# Minibinder changes against a DUF3168 domain-containing protein

Target, a DUF3168 domain-containing protein: MYLPDQELFDYIYSASQEMGFDTYDHLPMQSENAEYPFVNIGDVQQLNIANKTAIGAELHITLNVWGDSESRFTVSKMSEKLAELANRVLITDHFRFVGRPSRTDKQILTDTSVPDTVLKHGIVALVFTLG

Starting minibinder: GEAELDRAVRRLAEALKESGDREAYEYFLFLARRIANSDDDEQILRSLSNVYALAALFGVPMPPRPRGGMSPGEYAMVKRVFARQLARQ

All structures and binding outcomes here were computed from models of the interface rather than measured.

## S49N

The first mutant changed S49, on binder helix 3, which hydrogen-bonded to target E35. The prediction was that S49N would make the binder more potent than the starting design, and it became the incumbent.

N49 kept that bond, and the backbone of binder G68 gained one to E35. Binder R46 and R65 lost salt bridges to target D68 and E35, respectively, so the contacts did not clearly explain the gain.

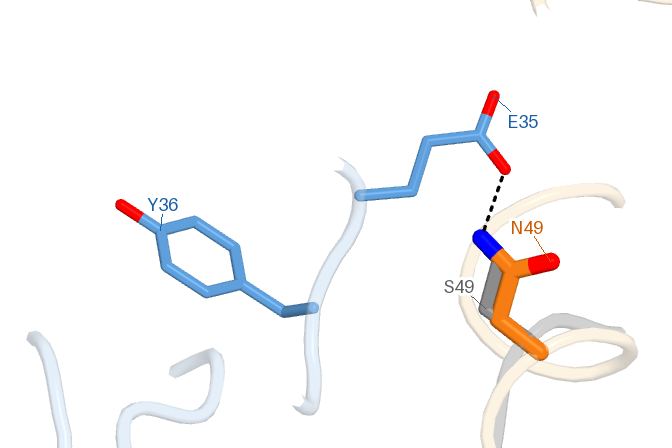
S49N beside target E35 and Y36, with the old side chain gray, the new one orange and target residues blue. Dashes in these pictures mark polar contacts in a single prediction; some don't hold up in repeat predictions, and the text doesn't count them.

## N50I

Binder N50, on helix 3, hydrogen-bonded to target S71 and T74. With N50I, predicted binding was looser than the incumbent's.

Isoleucine rested against S71 but could form neither bond, and binder Y27 and A53 lost their packing on T74. These two target hydroxyls probably favored a polar partner.

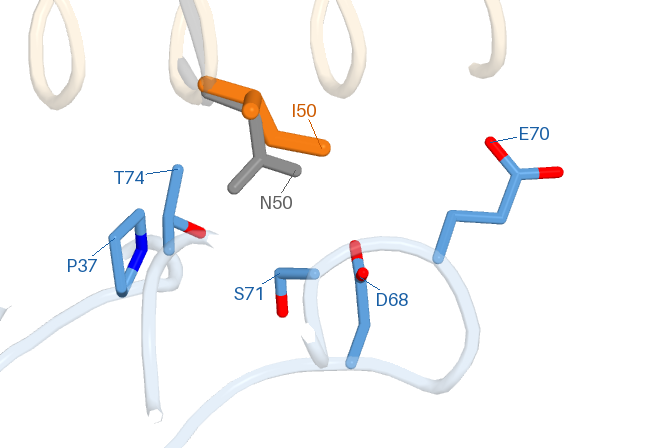
N50I with target P37, D68, E70, S71 and T74.

## R65Q

R65, in a binder loop, formed a salt bridge with target D22. The R65Q mutant showed reduced binding in the model and was dropped.

Q65 found no lasting partner. Shorter and uncharged, glutamine presumably could not replace arginine's attraction to the carboxylate.

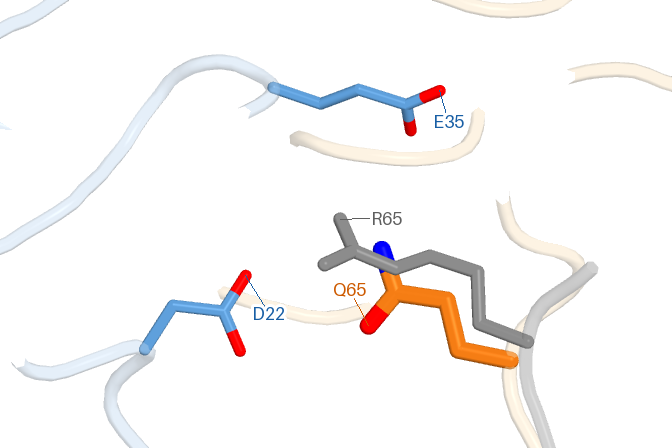
R65Q with target D22 and E35.

## E23Y

E23, on binder helix 2, lay against target F73. E23Y was predicted to leave the binder less potent than the incumbent.

Tyrosine touched the same ring and no other contact changed, leaving the decline unexplained.

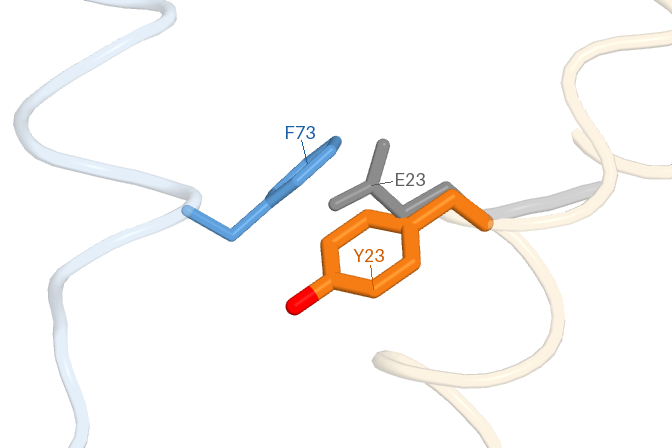
E23Y with target F73.

## A53W

A53, on binder helix 3, nestled against target P37 and T74. For A53W, modelled binding was far looser.

The model could not place the mutant reliably, so its contacts were unknown. Tryptophan was probably too large for a site that had held a methyl group.

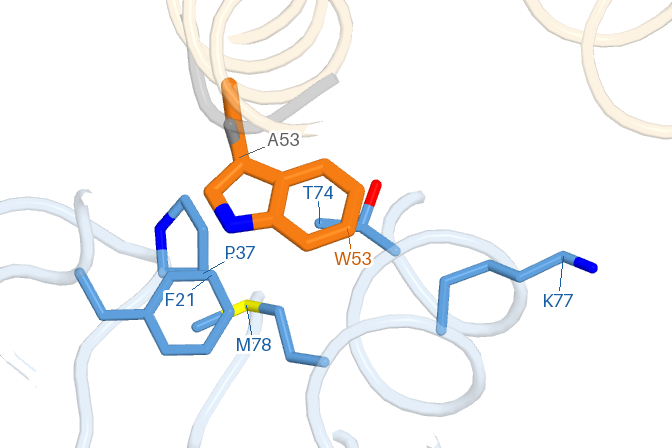
A53W with target F21, P37, T74, K77 and M78.

## R34K

R34, on binder helix 2, made a salt bridge with target E70. The R34K mutant showed improved predicted binding and became the incumbent, retaining S49N.

Lysine preserved the bridge, while binder Q43 gained a hydrogen bond to E70 and binder N50 packed against target S71. The slimmer cation may have left room for a second partner at E70.

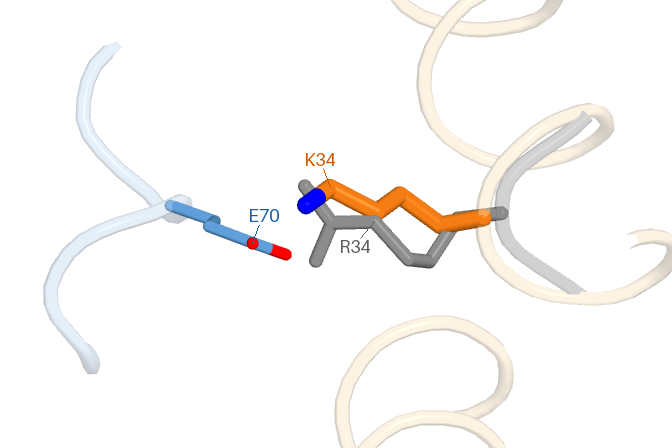
R34K with target E70.

## L45K and F58Y

Both changes fell on binder helix 3, where L45 grazed target E35 and F58 had no consistent target contact. Together, L45K and F58Y were predicted to render the binder far more potent, and both joined the incumbent.

K45 formed a salt bridge with E35, which lost its hydrogen bond from binder N49. Y58 only brushed target F73 and K77. Replacing a hydrocarbon with a positive charge beside the acid seemed the likelier cause, but neither change was tried alone.

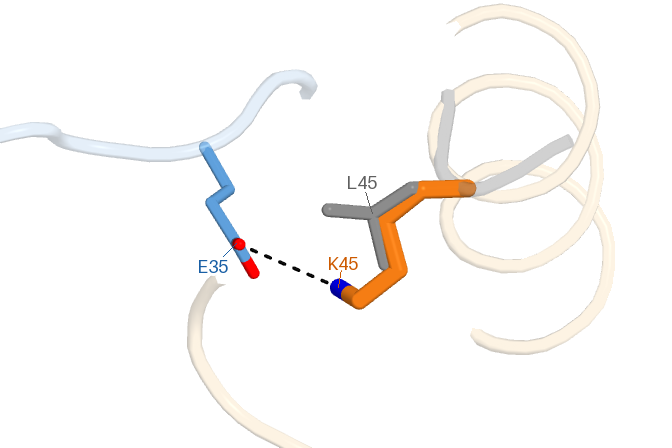
L45K with target E35.

## N50Y

In the incumbent, N50 hydrogen-bonded to target S71 and T74 and also packed against S71. With N50Y, computed binding was far looser.

Tyrosine touched target Y36, P37, D68, S71 and T74 and hydrogen-bonded to D68. However, both original bonds disappeared, as did contacts from binder F30 and Q43 to target E70. As with isoleucine, the new contacts apparently could not replace asparagine's compact polar fit.

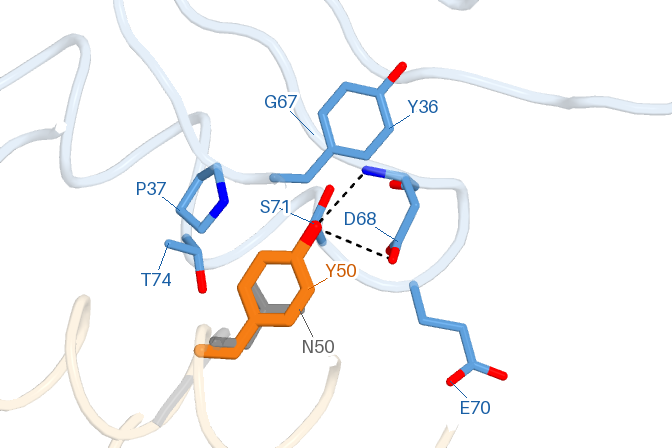
N50Y with target Y36, P37, G67, D68, E70, S71 and T74.

## A53L and R65K

Binder A53 touched target P37 and T74, while binder R65 now bridged both D22 and E35 of the target. The mutant combining A53L and R65K showed greatly reduced predicted binding.

L53 reached target F21 and M78 and kept P37 but left T74, and binder A56 and L57 each lost some packing. K65 held neither salt bridge. Leucine's bulk, lysine's shorter reach or both may have been responsible.

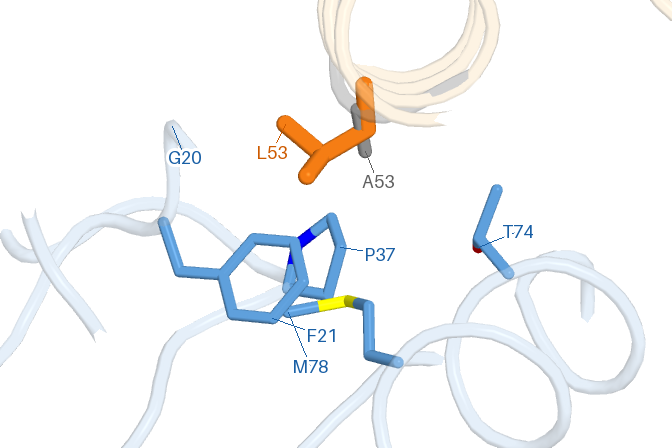
A53L with target G20, F21, P37, T74 and M78.

## A53T

A53T put a small, branched residue where the binder's alanine met target P37 and T74. It was expected to leave the binder about as potent as the incumbent, and was not kept.

Threonine retained both contacts and added target M78, and binder N49 regained its bond to target E35. The site seemed to tolerate modest growth without rewarding it.

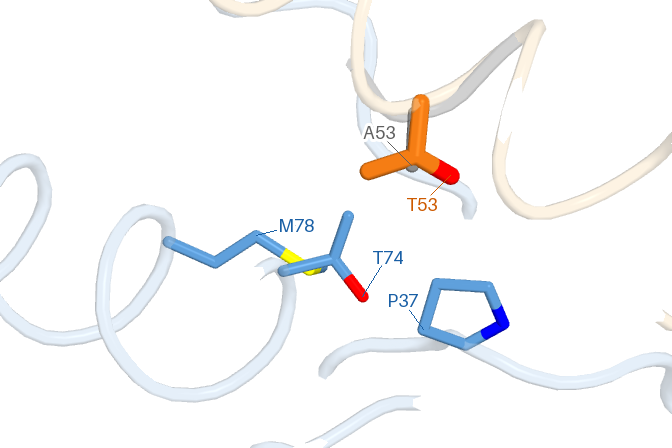
A53T with target P37, T74 and M78.

## Y27F and G68R

Y27, on binder helix 2, hydrogen-bonded to the backbone of target E70 and lay against target F73 and T74. The binder's loop residue G68 bonded through its backbone to target E35. With Y27F and G68R together, the model predicted looser binding.

F27 kept the packing but lacked the hydroxyl for the bond. R68 lost E35 and only skimmed target N33. Either missing hydrogen bond could have accounted for the decline.

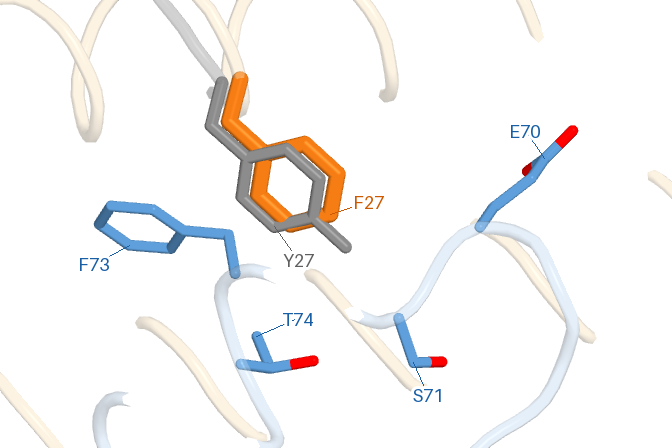
Y27F with target E70, S71, F73 and T74.

## Y27H

This change replaced only the binder tyrosine that spanned target E70, F73 and T74. The Y27H mutant showed reduced computed binding.

Histidine retained just F73, and binder N50 and A53 lost packing on target S71 and T74, respectively. The smaller ring probably could not reach the E70 backbone, a bond that phenylalanine had also lacked.

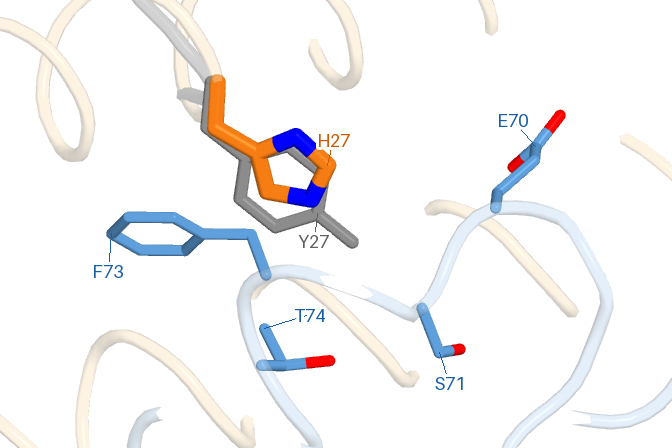
Y27H with target E70, S71, F73 and T74.

## A53S

A53S added a hydroxyl to the binder methyl group lying against target P37 and T74. The model suggested that it would make the binder less potent.

Serine kept both contacts, though binder N50 lost its packing on target S71. A hydroxyl may have been costly to bury in this largely nonpolar spot, a cost that threonine's extra methyl could have offset.

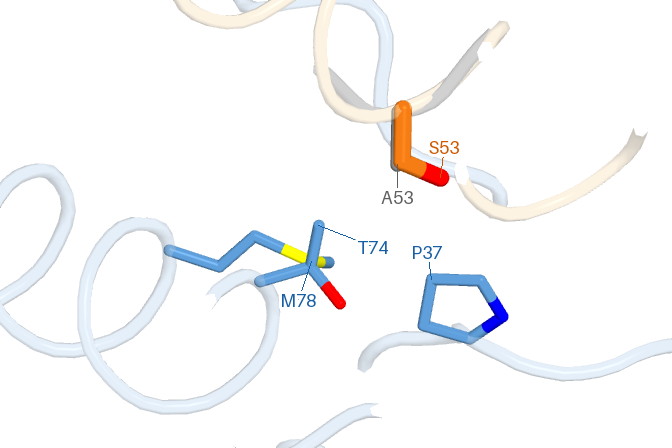
A53S with target P37, T74 and M78.

## L54F

L54, on binder helix 3, leaned on target F73. For L54F, predicted binding was looser than the incumbent's.

Phenylalanine touched target F73 and T74, while binder Y27 and A53 lost T74. Gains elsewhere, including a salt bridge from binder R46 to target D68, did not compensate. The ring probably crowded its neighbors away from T74.

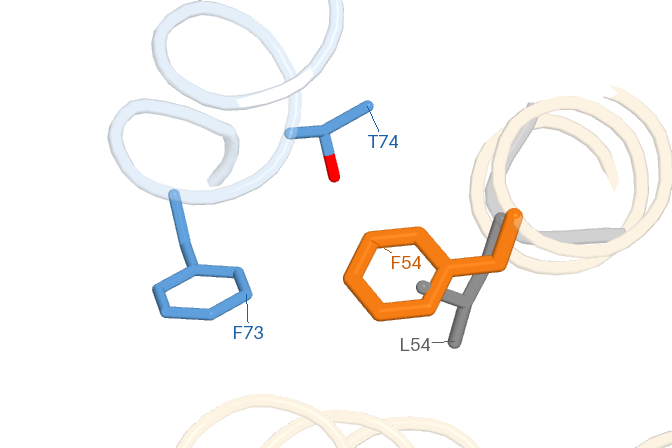
L54F with target F73 and T74.

## L54Y

The same binder leucine, resting on target F73, was next changed to tyrosine. The L54Y mutant showed sharply reduced binding in the model.

Y54 touched target T74 but lost F73, and binder Y27 and A53 again came away from T74. Similar crowding, compounded by the loss of F73, may explain the larger penalty.

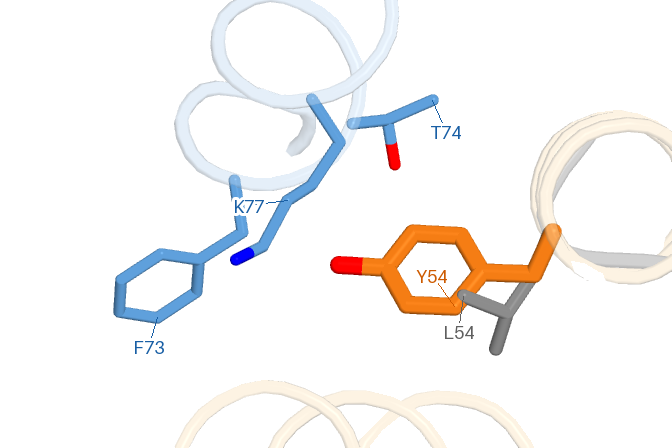
L54Y with target F73, T74 and K77.

## A24R and F30L

On binder helix 2, A24 sat against target F73, and F30 against target E70. A24R and F30L together were predicted to render the binder far less potent.

No reliable bound arrangement emerged. Arginine may have been too bulky beside F73, or leucine a poor substitute for the ring, but their effects could not be separated.

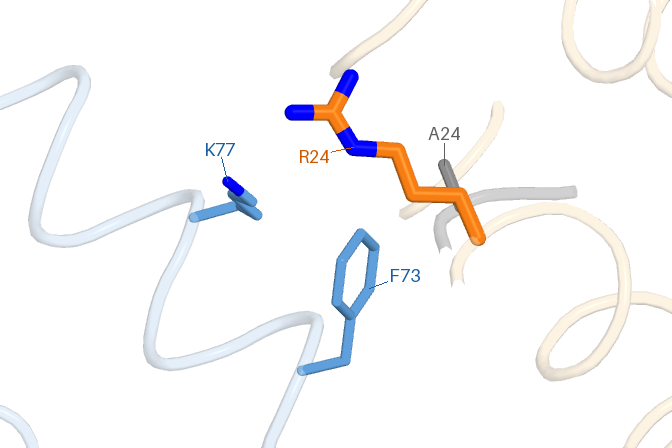
A24R with target F73 and K77.

## The final design: R34K, L45K, S49N and F58Y

The best design overall carried these four changes. It was predicted to bind far better than the start, with a confidently modelled interface.

Final sequence: GEAELDRAVRRLAEALKESGDREAYEYFLFLARKIANSDDDEQIKRSLNNVYALAALYGVPMPPRPRGGMSPGEYAMVKRVFARQLARQ

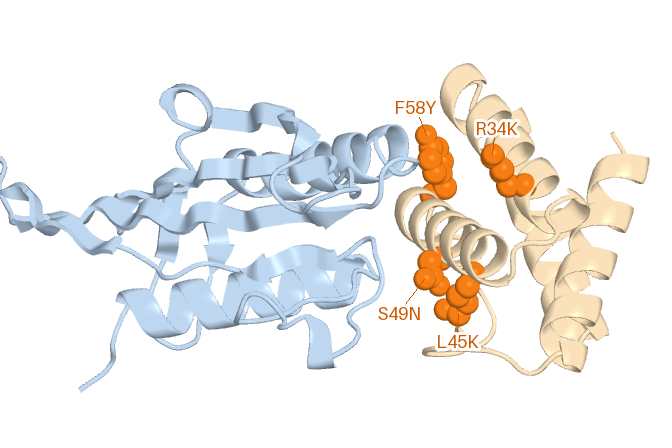
The final complex, with the target pale blue, the binder pale orange and the R34K, L45K, S49N and F58Y side chains as orange spheres.

## What this target wants from a binder

The predictions favored positive charges facing the target's acidic loops: binder K34 at target E70, K45 at E35, R65 at D22 and E35, and R67 at D22. Lysine was preferred to arginine at 34, whereas both mutants that replaced R65 fared worse.

Against the target's helical face and nearby loops, the favored design used small or aliphatic residues. Binder A24 and L54 met target F73, binder A53 met P37 and T74, and binder L57, never varied, covered F21, T74, K77 and M78. Position 53 accepted alanine or threonine.

The predictions also favored specific hydrogen bonders: binder Y27 for the target's E70 backbone and binder N50 for its S71 and T74. Asparagine beat serine at binder position 49, although its bond to target E35 was absent from the final model.

They argued against tryptophan or serine at 53, aromatic rings at 54, tyrosine at 23, and giving up the hydrogen bonds of Y27 or N50. Larger side chains that touched more of the target often lowered predicted binding when their neighbors lost contacts in exchange.